The target is a tail terminator from Caudoviricetes.

Target sequence: MPIANYTTTMTVNASVEKITKMLIKAGVRAIQTEYGPQGNARGLTFSMDTEWGERQFSLPVRVEGVLEALKRQKVEPRYQKFAHAERVAWRIAHDWLRAQLAIIDAGMTTTAEVFFPYLVLGYDQATPITAYKQYTTTQREIVQ

Starting nanobody (VHH): EVQLVESGGGLVQAGGSLRLSCVASGIISSLDLMAWYRQPPGNERDWVATIFDDATSYADSVKGRFTVSRDNAKNTLYLQMNSLEPEDTATYYCWDNKNNIWGQGTLVTVSS

Predicted complex (target, then binder):
Amino acid sequence: MPIANYTTTMTVNASVEKITKMLIKAGVRAIQTEYGPQGNARGLTFSMDTEWGERQFSLPVRVEGVLEALKRQKVEPRYQKFAHAERVAWRIAHDWLRAQLAIIDAGMTTTAEVFFPYLVLGYDQATPITAYKQYTTTQREIVQ
Amino acid sequence: EVQLVESGGGLVQAGGSLRLSCVASGIISSLDLMAWYRQPPGNERDWVATIFDDATSYADSVKGRFTVSRDNAKNTLYLQMNSLEPEDTATYYCWDNKNNIWGQGTLVTVSS
């Protein structure tokens, strides 16, 4: 079964715009789009109020993973380009965020619960260290 | 390059209203995320409001009293402040998220 939205025609900029509007409506203070070395959008860092005060979250949009999935699933060759994988990745991120914001609005969960793995605890140079990354590092140190 | 200049600050009595303006000297679109912050005397800068297109968000302390808006034809961001309280006394700054650029600020003093 091919990855969700693999035939999307929505541009990266359109997806980022929709995501930004959703996050602002949900109470986000500021959003930074993260860019790779080639100027391509590859994630979002945003800040919003939580029960612990203002917190920052880093949501990666891993285009390379999407591209690998498209190749592994042997979709039509026109869909196996990096630029298309970007469109797919950002469309998936949009749909995921919409669902998360909906379950928060419905009272099924909290902002902190949904976004905890992406909570920024600090930086290694310009790279955010998220709660998930810190937990993963701690597990490796314990097993080693 | 974008430069931001705030204006419209002044002295106002509690319960009064004031409208702040932030004029940009560069290209600003409705898709540029812009915000207002304020710095009370002797304190850290606090977030007030954010706008992107027609989407807005507000700090709890100003919700229902302040309205952020923009006029793209004039490259101007506005903050309408109603039902002002002495706790609203601060220097108000306009901020452009994309370039991380701040204006010089405009002082609002609310007397009791």
């Amino acid at each position: 079964m091919p990855i969700a939205n693999y035939t999307t025609t929505m541009t990266v900029n359109a997806s980022v715009e929709k995501i930004t509007k959703m996050l602002i409506k949900a109470g986000v203070r500021a959003i930074q789009t993260e860019y790779g070395p080639q100027g391509n959008a590859r994630g979002l860092t945003f800040s919003m109020d939580t029960e612990w005060g203002e917190r920052q979250f880093s949501l990666p949009v891993r285009v390379e993973g999407v591209l690998e999935a498209l190749k592994r699933q042997k979709v039509e060759p026109r869909y196996q380009k990096f630029a298309h994988a970007e469109r797919v990745a950002w469309r998936i991120a949009h749909d995921w965020l919409r669902a998360q914001l909906a379950i928060i609005d419905a009272g099924m969960t909290t902002t902190a619960e949904v976004f905890f793995p992406y909570l920024v605890l600090g930086y290694d140079q310009a790279t955010p260290i998220t709660a998930y990354k810190q937990y993963t590092t701690t597990q490796r140190e314990i097993v080693q | 390059e974008v430069q931001l200049v705030e204006s419209g600050g002044g002295l106002v009595q509690a319960g009064g209203s004031l409208r702040l303006s932030c004029v940009a000297s560069g290209i600003i679109s409705s898709l540029d995320l812009m915000a207002w912050y304020r710095q009370p005397p002797g304190n850290e800068r606090d977030w007030v409001a954010t706008i992107f297109d027609d989407a807005t968000s507000y700090a709890d302390s100003v919700k229902g009293r302040f309205t952020v808006s923009r006029d793209n034809a004039k490259n101007t961001l506005y903050l309408q402040m109603n039902s002002l309280e002495p706790e609203d006394t601060a220097t108000y700054y306009c901020w452009d998220n994309k370039n991380n650029i701040w204006g010089q600020g405009t002082l609002v003093t609310v007397s009791s």

Nothing here was measured at the bench; the structures and all effects on binding are a model's predictions.

## Mutant 1: Asp53→Gln

Predicted affinity fell sharply with Asp53→Gln, in the binder's CDR2 (numbering is sequential along each chain, not by an antibody scheme). Asp53 had lain against the target's Lys21 and formed a salt bridge with it, while sitting close to the like charge of target Glu17. Glutamine removed both the attraction and the repulsion, and the model could not place the mutant reliably, so the contacts left the cause unsettled. The starting design remained the parent.

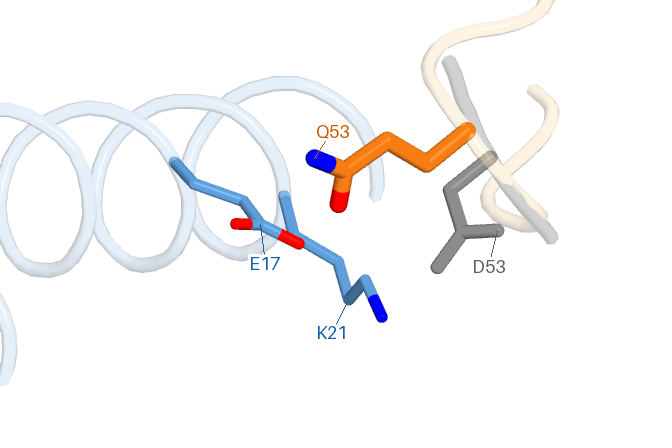
Asp53→Gln laid onto the parent's pose near target Glu17 and Lys21, with the old side chain gray, the new one orange and target residues blue. These views use one predicted model apiece and draw its polar contacts as dashes; only those that persist from model to model count as bonds in the text.

## Mutant 2: Leu33→Ile

The calculation disfavored Leu33→Ile in CDR1. The leucine had rested on two hydrophobic target residues, Ile24 in a helix and Ile31 in a strand, whereas the mutant had no dependable docking. Isoleucine is just as large and greasy but branches closer to the backbone, so this patch probably cared about shape as well as hydrophobicity. Leu33 stayed.

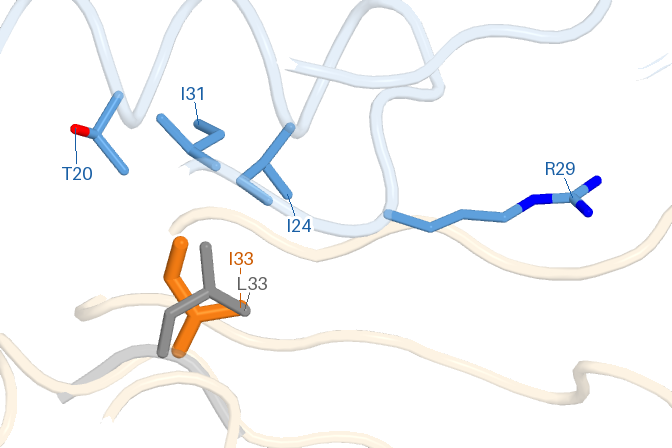
Leu33→Ile with target Thr20, Ile24, Arg29 and Ile31.

## Mutant 3: Asp54→Lys

With Asp54→Lys in CDR2, the nanobody was much less likely to bind, by the model. Asp54 had formed its own salt bridge to the target's Lys21. The swap would put a positive charge where that lysine had found a negative partner, a plausible reason why no convincing complex emerged. The parent was unchanged.

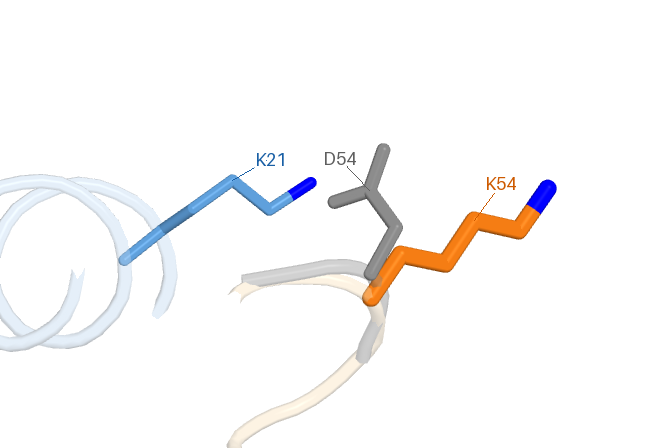
Asp54→Lys overlaid on the parent's pose beside target Lys21.

## Mutant 4: Asp54→Trp

Asp54→Trp was expected to reduce affinity greatly. A neutral indole could not reproduce the salt bridge to target Lys21, and although aromatic rings can interact well with lysine, the model found no credible arrangement for this one. Lost charge, added bulk or both could have been responsible. The aspartate was kept.

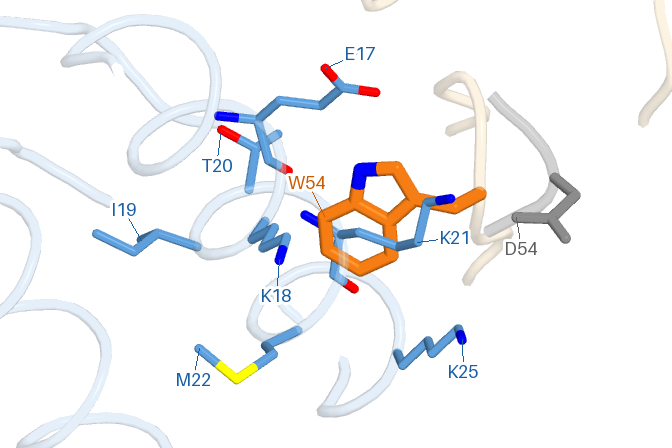
Asp54→Trp set on the parent's pose, with target residues including Glu17, Lys18, Lys21 and Lys25.

## Mutant 5: Asp53→Lys

The swap Asp53→Lys was strongly disfavored by the calculation. On paper, lysine could have paired with target Glu17, but it would also have faced target Lys21, the aspartate's former salt-bridge partner. Repulsion there may have outweighed any gain, though the mutant's placement was too uncertain to show it. The starting design continued as parent.

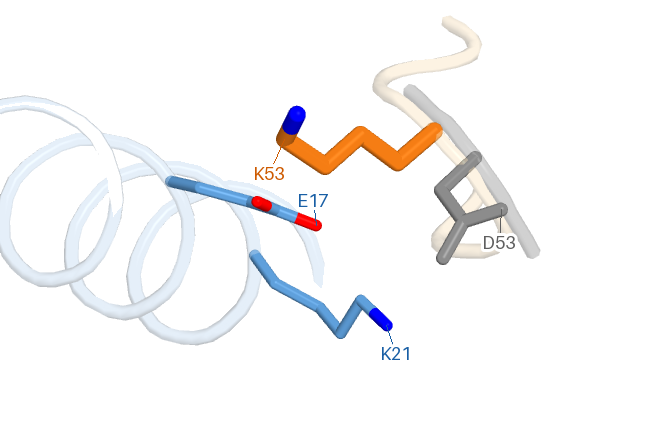
Asp53→Lys superposed on the parent's pose near target Glu17 and Lys21.

## Mutant 6: Ser57→Gly

Predicted affinity rose with Ser57→Gly in CDR2. The serine had sat against target Ile24 and Gly27 and hydrogen-bonded to the backbone of target Val28. Glycine only grazed Ile24, and the binder's Thr50 also lost its packing against target Arg29.

Since contacts were lost, they did not explain the gain. Glycine takes up less room and allows backbone angles that other residues resist, which may have let CDR2 settle more comfortably. This mutant became the parent.

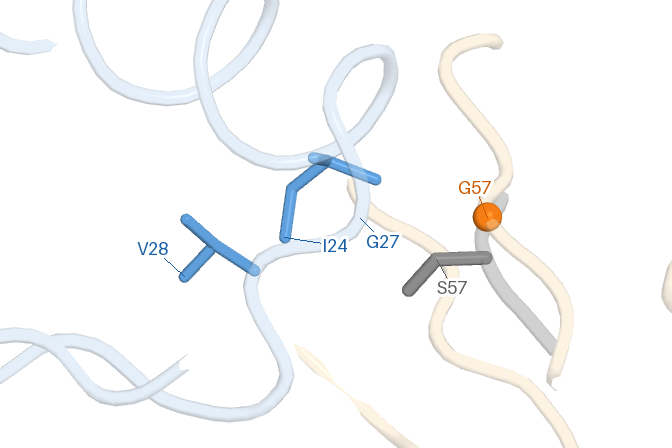
Ser57→Gly with target Ile24, Gly27 and Val28.

## Mutant 7: Ala55→Phe

Ala55→Phe, in CDR2, made binding far less likely in the model. The alanine's methyl group had nestled among Lys21, Ile24 and Lys25 on the target helix. The mutant docked differently, with Phe55 against the target's Phe116. That aromatic contact belonged to another binding mode, and the simplest reading was that the ring did not fit where the methyl had been. The swap was dropped.

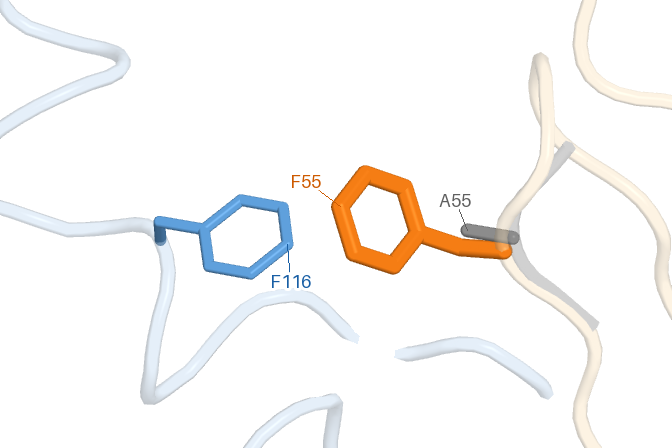
Ala55→Phe beside target Phe116, with the parent laid onto the mutant's pose.

## Mutant 8: Trp95→Ile

In CDR3, Trp95→Ile lowered predicted affinity. The tryptophan had covered Ala30 on the target strand, while isoleucine made no consistent contact with the target, presumably because it lacked the reach and broad face of the indole. The binder's Asp53 also no longer sat close to target Glu17, but any relief of that repulsion was not enough to compensate. Trp95 was retained.

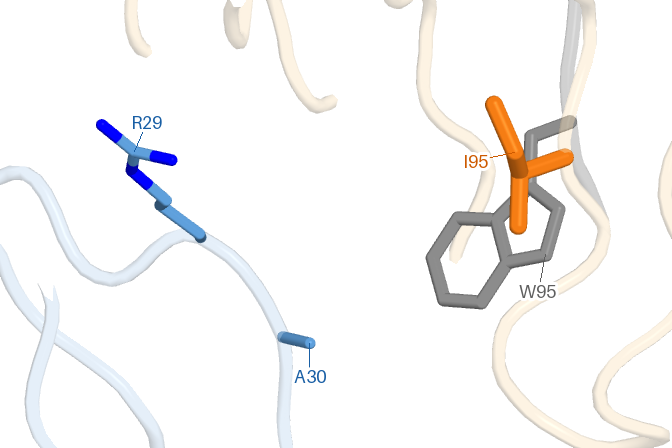
Trp95→Ile with target Arg29 and Ala30.

## Mutant 9: Ala55→Tyr

The calculation came down heavily against Ala55→Tyr. Alanine's close fit with target Lys21, Ile24 and Lys25 gave way to a complex the model could not define. Tyrosine adds a hydroxyl that could bond to a lysine, but it is bulkier still than phenylalanine, and the two results together suggested a lack of space against the helix. The parent kept its alanine.

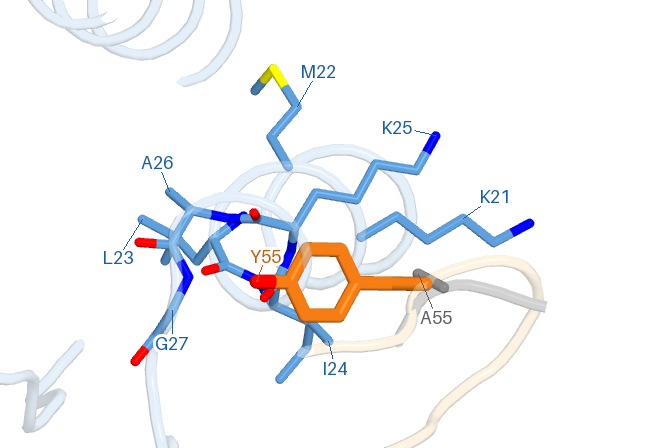
Ala55→Tyr laid onto the parent's pose along target residues Lys21 through Gly27.

## Mutant 10: Phe52→Leu

A steep fall in predicted affinity followed Phe52→Leu in CDR2. The phenyl ring had lain across Glu17, Thr20 and Lys21 of the target helix; with leucine, no trustworthy pose was found. Those target residues are polar, but their side-chain carbons offer a surface for packing, and a flat ring probably covered it better than a smaller, branched group could. Phe52 stayed in place.

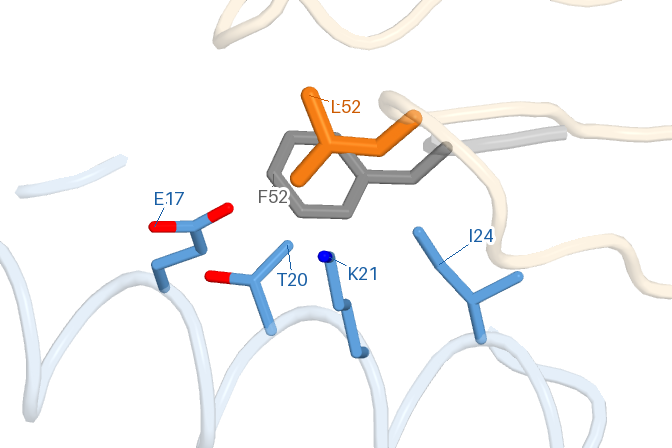
Phe52→Leu with target Glu17, Thr20, Lys21 and Ile24.

## Mutant 11: Thr56→Tyr

Thr56→Tyr, also in CDR2, was expected to reduce affinity. Threonine had only brushed the target's Ile24 and Lys25, and tyrosine did the same. The larger side chain thus bought no additional packing at this edge of the interface, and the contacts gave no clear reason for the loss. The swap was not carried forward.

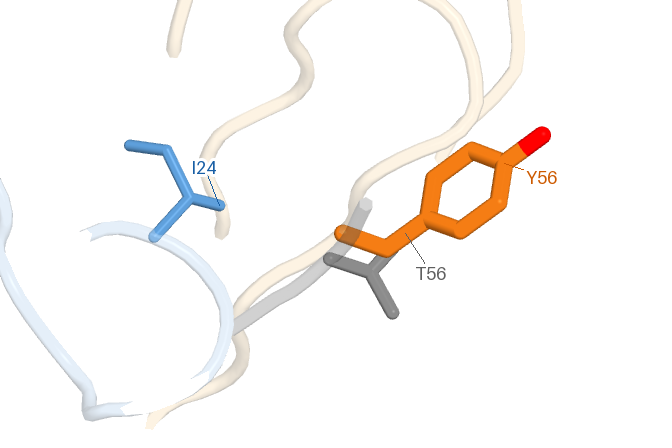
Thr56→Tyr beside target Ile24.

## Mutant 12: Asp53→Gln

Asp53→Gln, made this time on the Gly57 parent, was favored by the calculation. Glutamine still packed against target Lys21 and replaced the salt bridge with a hydrogen bond, while the like-charge pairing with target Glu17 disappeared. A neutral amide seems a reasonable fit beside two opposite charges, since it can bond to either and repels neither.

The same swap had been strongly disfavored on the starting design, and the two backgrounds differed only at binder position 57. Its predicted effect therefore depended on that residue, perhaps because glycine let the loop position the longer side chain. The design with Gln53 and Gly57 became the parent.

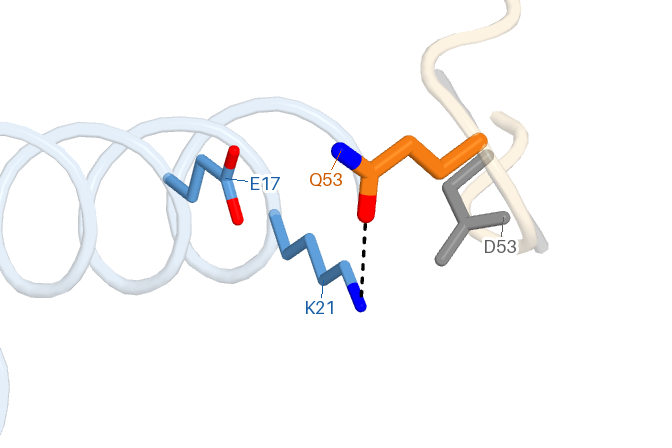
Asp53→Gln with target Glu17 and Lys21.

## Mutant 13: Leu33→His

By the model, Leu33→His left the nanobody far less likely to bind. Leucine had spanned target Ile24 and Ile31, and the histidine mutant could not be docked with any certainty. A flat, polar imidazole is probably a poor partner for two aliphatic side chains, and burying its nitrogens without hydrogen bonds would be costly. The leucine was kept again.

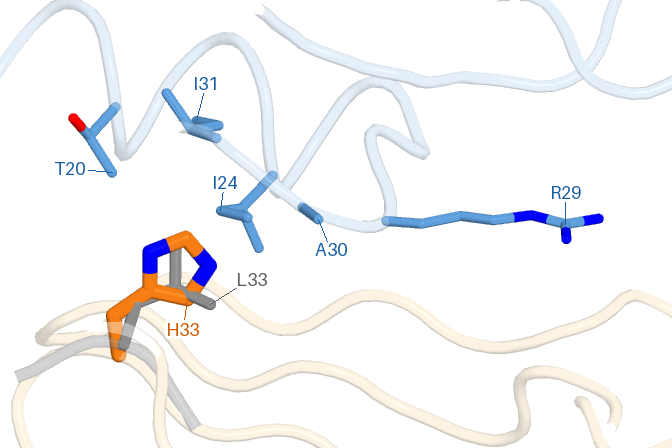
Leu33→His overlaid on the parent's pose, with target Thr20, Ile24, Arg29, Ala30 and Ile31.

## Mutant 14: Asn97→Trp

Predicted affinity dropped a long way with Asn97→Trp in CDR3. Asn97 had hydrogen-bonded to the backbone of Ile31 in the target strand, whereas the mutant had no well-defined binding mode. A backbone partner demands a particular distance and angle, which a compact amide can meet and a bulky indole probably could not. The parent stood.

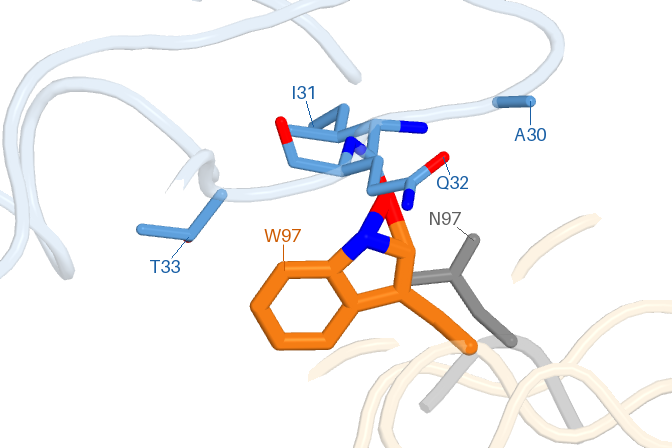
Asn97→Trp with target Ala30, Ile31, Gln32 and Thr33.

## Mutant 15: Asp54→Gln

Asp54→Gln was expected to reduce affinity severely. It removed the remaining salt bridge to target Lys21, and the model no longer settled on a pose. Glutamine was a gentler replacement than lysine or tryptophan, yet all three were strongly disfavored, which pointed to the short, negatively charged side chain as the thing that mattered. What had suited position 53 in the Gly57 background did not transfer to its neighbor, and Asp54 remained.

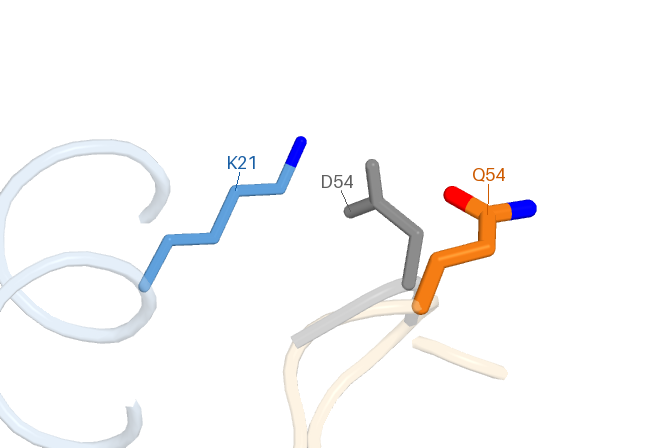
Asp54→Gln beside target Lys21.

## Mutant 16: Ala55→Gln

The model judged Ala55→Gln much less likely to bind than the parent. No reliable interface replaced alanine's contacts with target Lys21, Ile24 and Lys25. Glutamine is flexible and polar, unlike the rigid rings tried earlier, so the feature shared by all three replacements was greater size. Crowding against the helix was again the likely cause, and the swap was discarded.

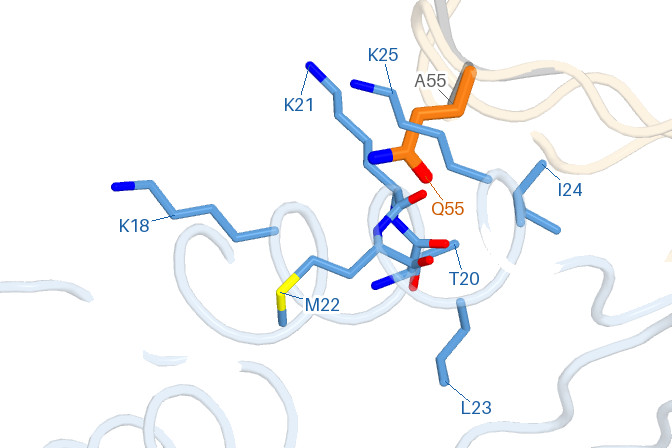
Ala55→Gln set on the parent's pose, with target residues including Thr20, Lys21, Ile24 and Lys25.

## Mutant 17: Asn97→Phe

Asn97→Phe was disfavored in the calculation by a wide margin. The parent's hydrogen bond to the backbone of target Ile31 could not be traced in the mutant, whose docking was ill defined. A phenyl ring has no polar group to stand in for the amide, and together with the tryptophan result this suggested that aromatic bulk was a poor trade for that bond. Asn97 was retained.

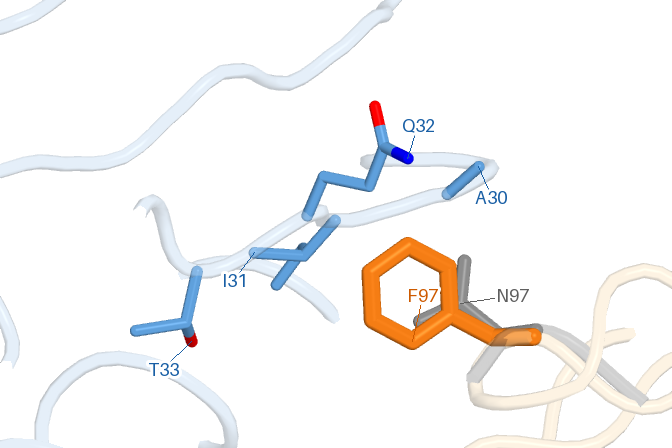
Asn97→Phe superposed on the parent's pose, with target Ala30, Ile31, Gln32 and Thr33.

## Mutant 18: Thr56→Ile

The swap Thr56→Ile was expected to enhance affinity. Like threonine, isoleucine made only glancing contact with target Ile24 and Lys25, but the binder's Thr50 regained its packing against target Arg29. The benefit may therefore have been indirect. Isoleucine keeps threonine's branching next to the backbone, which tyrosine lacked, and drops the hydroxyl, a combination that could have adjusted how CDR2 sat. The swap was kept.

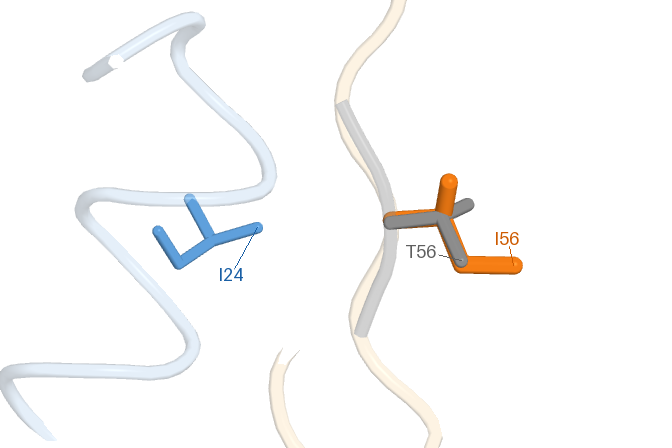
Thr56→Ile beside target Ile24.

## The resulting design

The best design overall was mutant 18, carrying Asp53→Gln + Thr56→Ile + Ser57→Gly. The calculation favored it strongly over the starting nanobody and predicted its interface with confidence.

Final sequence: EVQLVESGGGLVQAGGSLRLSCVASGIISSLDLMAWYRQPPGNERDWVATIFQDAIGYADSVKGRFTVSRDNAKNTLYLQMNSLEPEDTATYYCWDNKNNIWGQGTLVTVSS

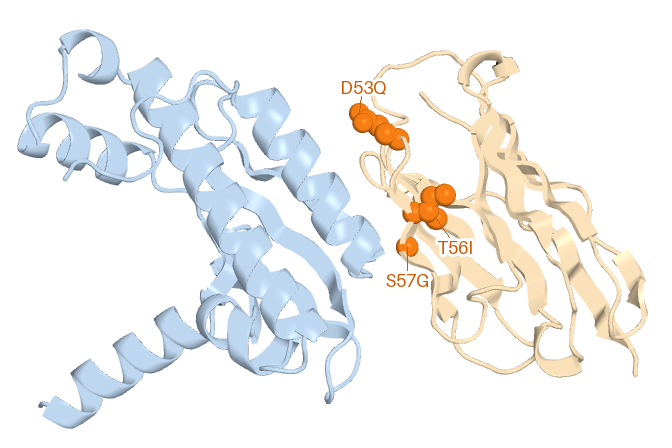
The whole final complex, with the target pale blue, the binder pale orange and the side chains that differ from the start as orange spheres.

## What this target wants from a binder

Along the target helix from Glu17 to Lys25, the predictions favored a closely fitted CDR2. That meant an aromatic ring at binder position 52 to lie across the helix, an aspartate at 54 to pair with target Lys21, and a small alanine at 55. At 53 they preferred a neutral glutamine, which in the final design hydrogen-bonded to both Glu17 and Lys21 of the target, but only once glycine occupied binder position 57. Isoleucine at 56 and glycine at 57 were favored despite making little contact, possibly through loop shape.

Toward the target strand, the model favored the binder's Leu33 against target Ile24 and Ile31, its broad Trp95 over target Ala30, and its small, polar Asn97 bonded to the backbone of target Ile31. The framework contributed too, with Trp47 against target Gly27 and Arg29, and Thr50 against target Ile24 and Arg29 and bonded to the latter's backbone, although neither position was varied.

The predictions argued against extra bulk at binder position 55, lysine at 53 or 54, loss of the acid at 54, aromatic rings at 97, and smaller aliphatic replacements for the rings at 52 and 95. At 33, both a polar ring and a mere change of branching were disfavored. They also suggested that a rejected swap can deserve another look once a nearby residue in its loop has changed.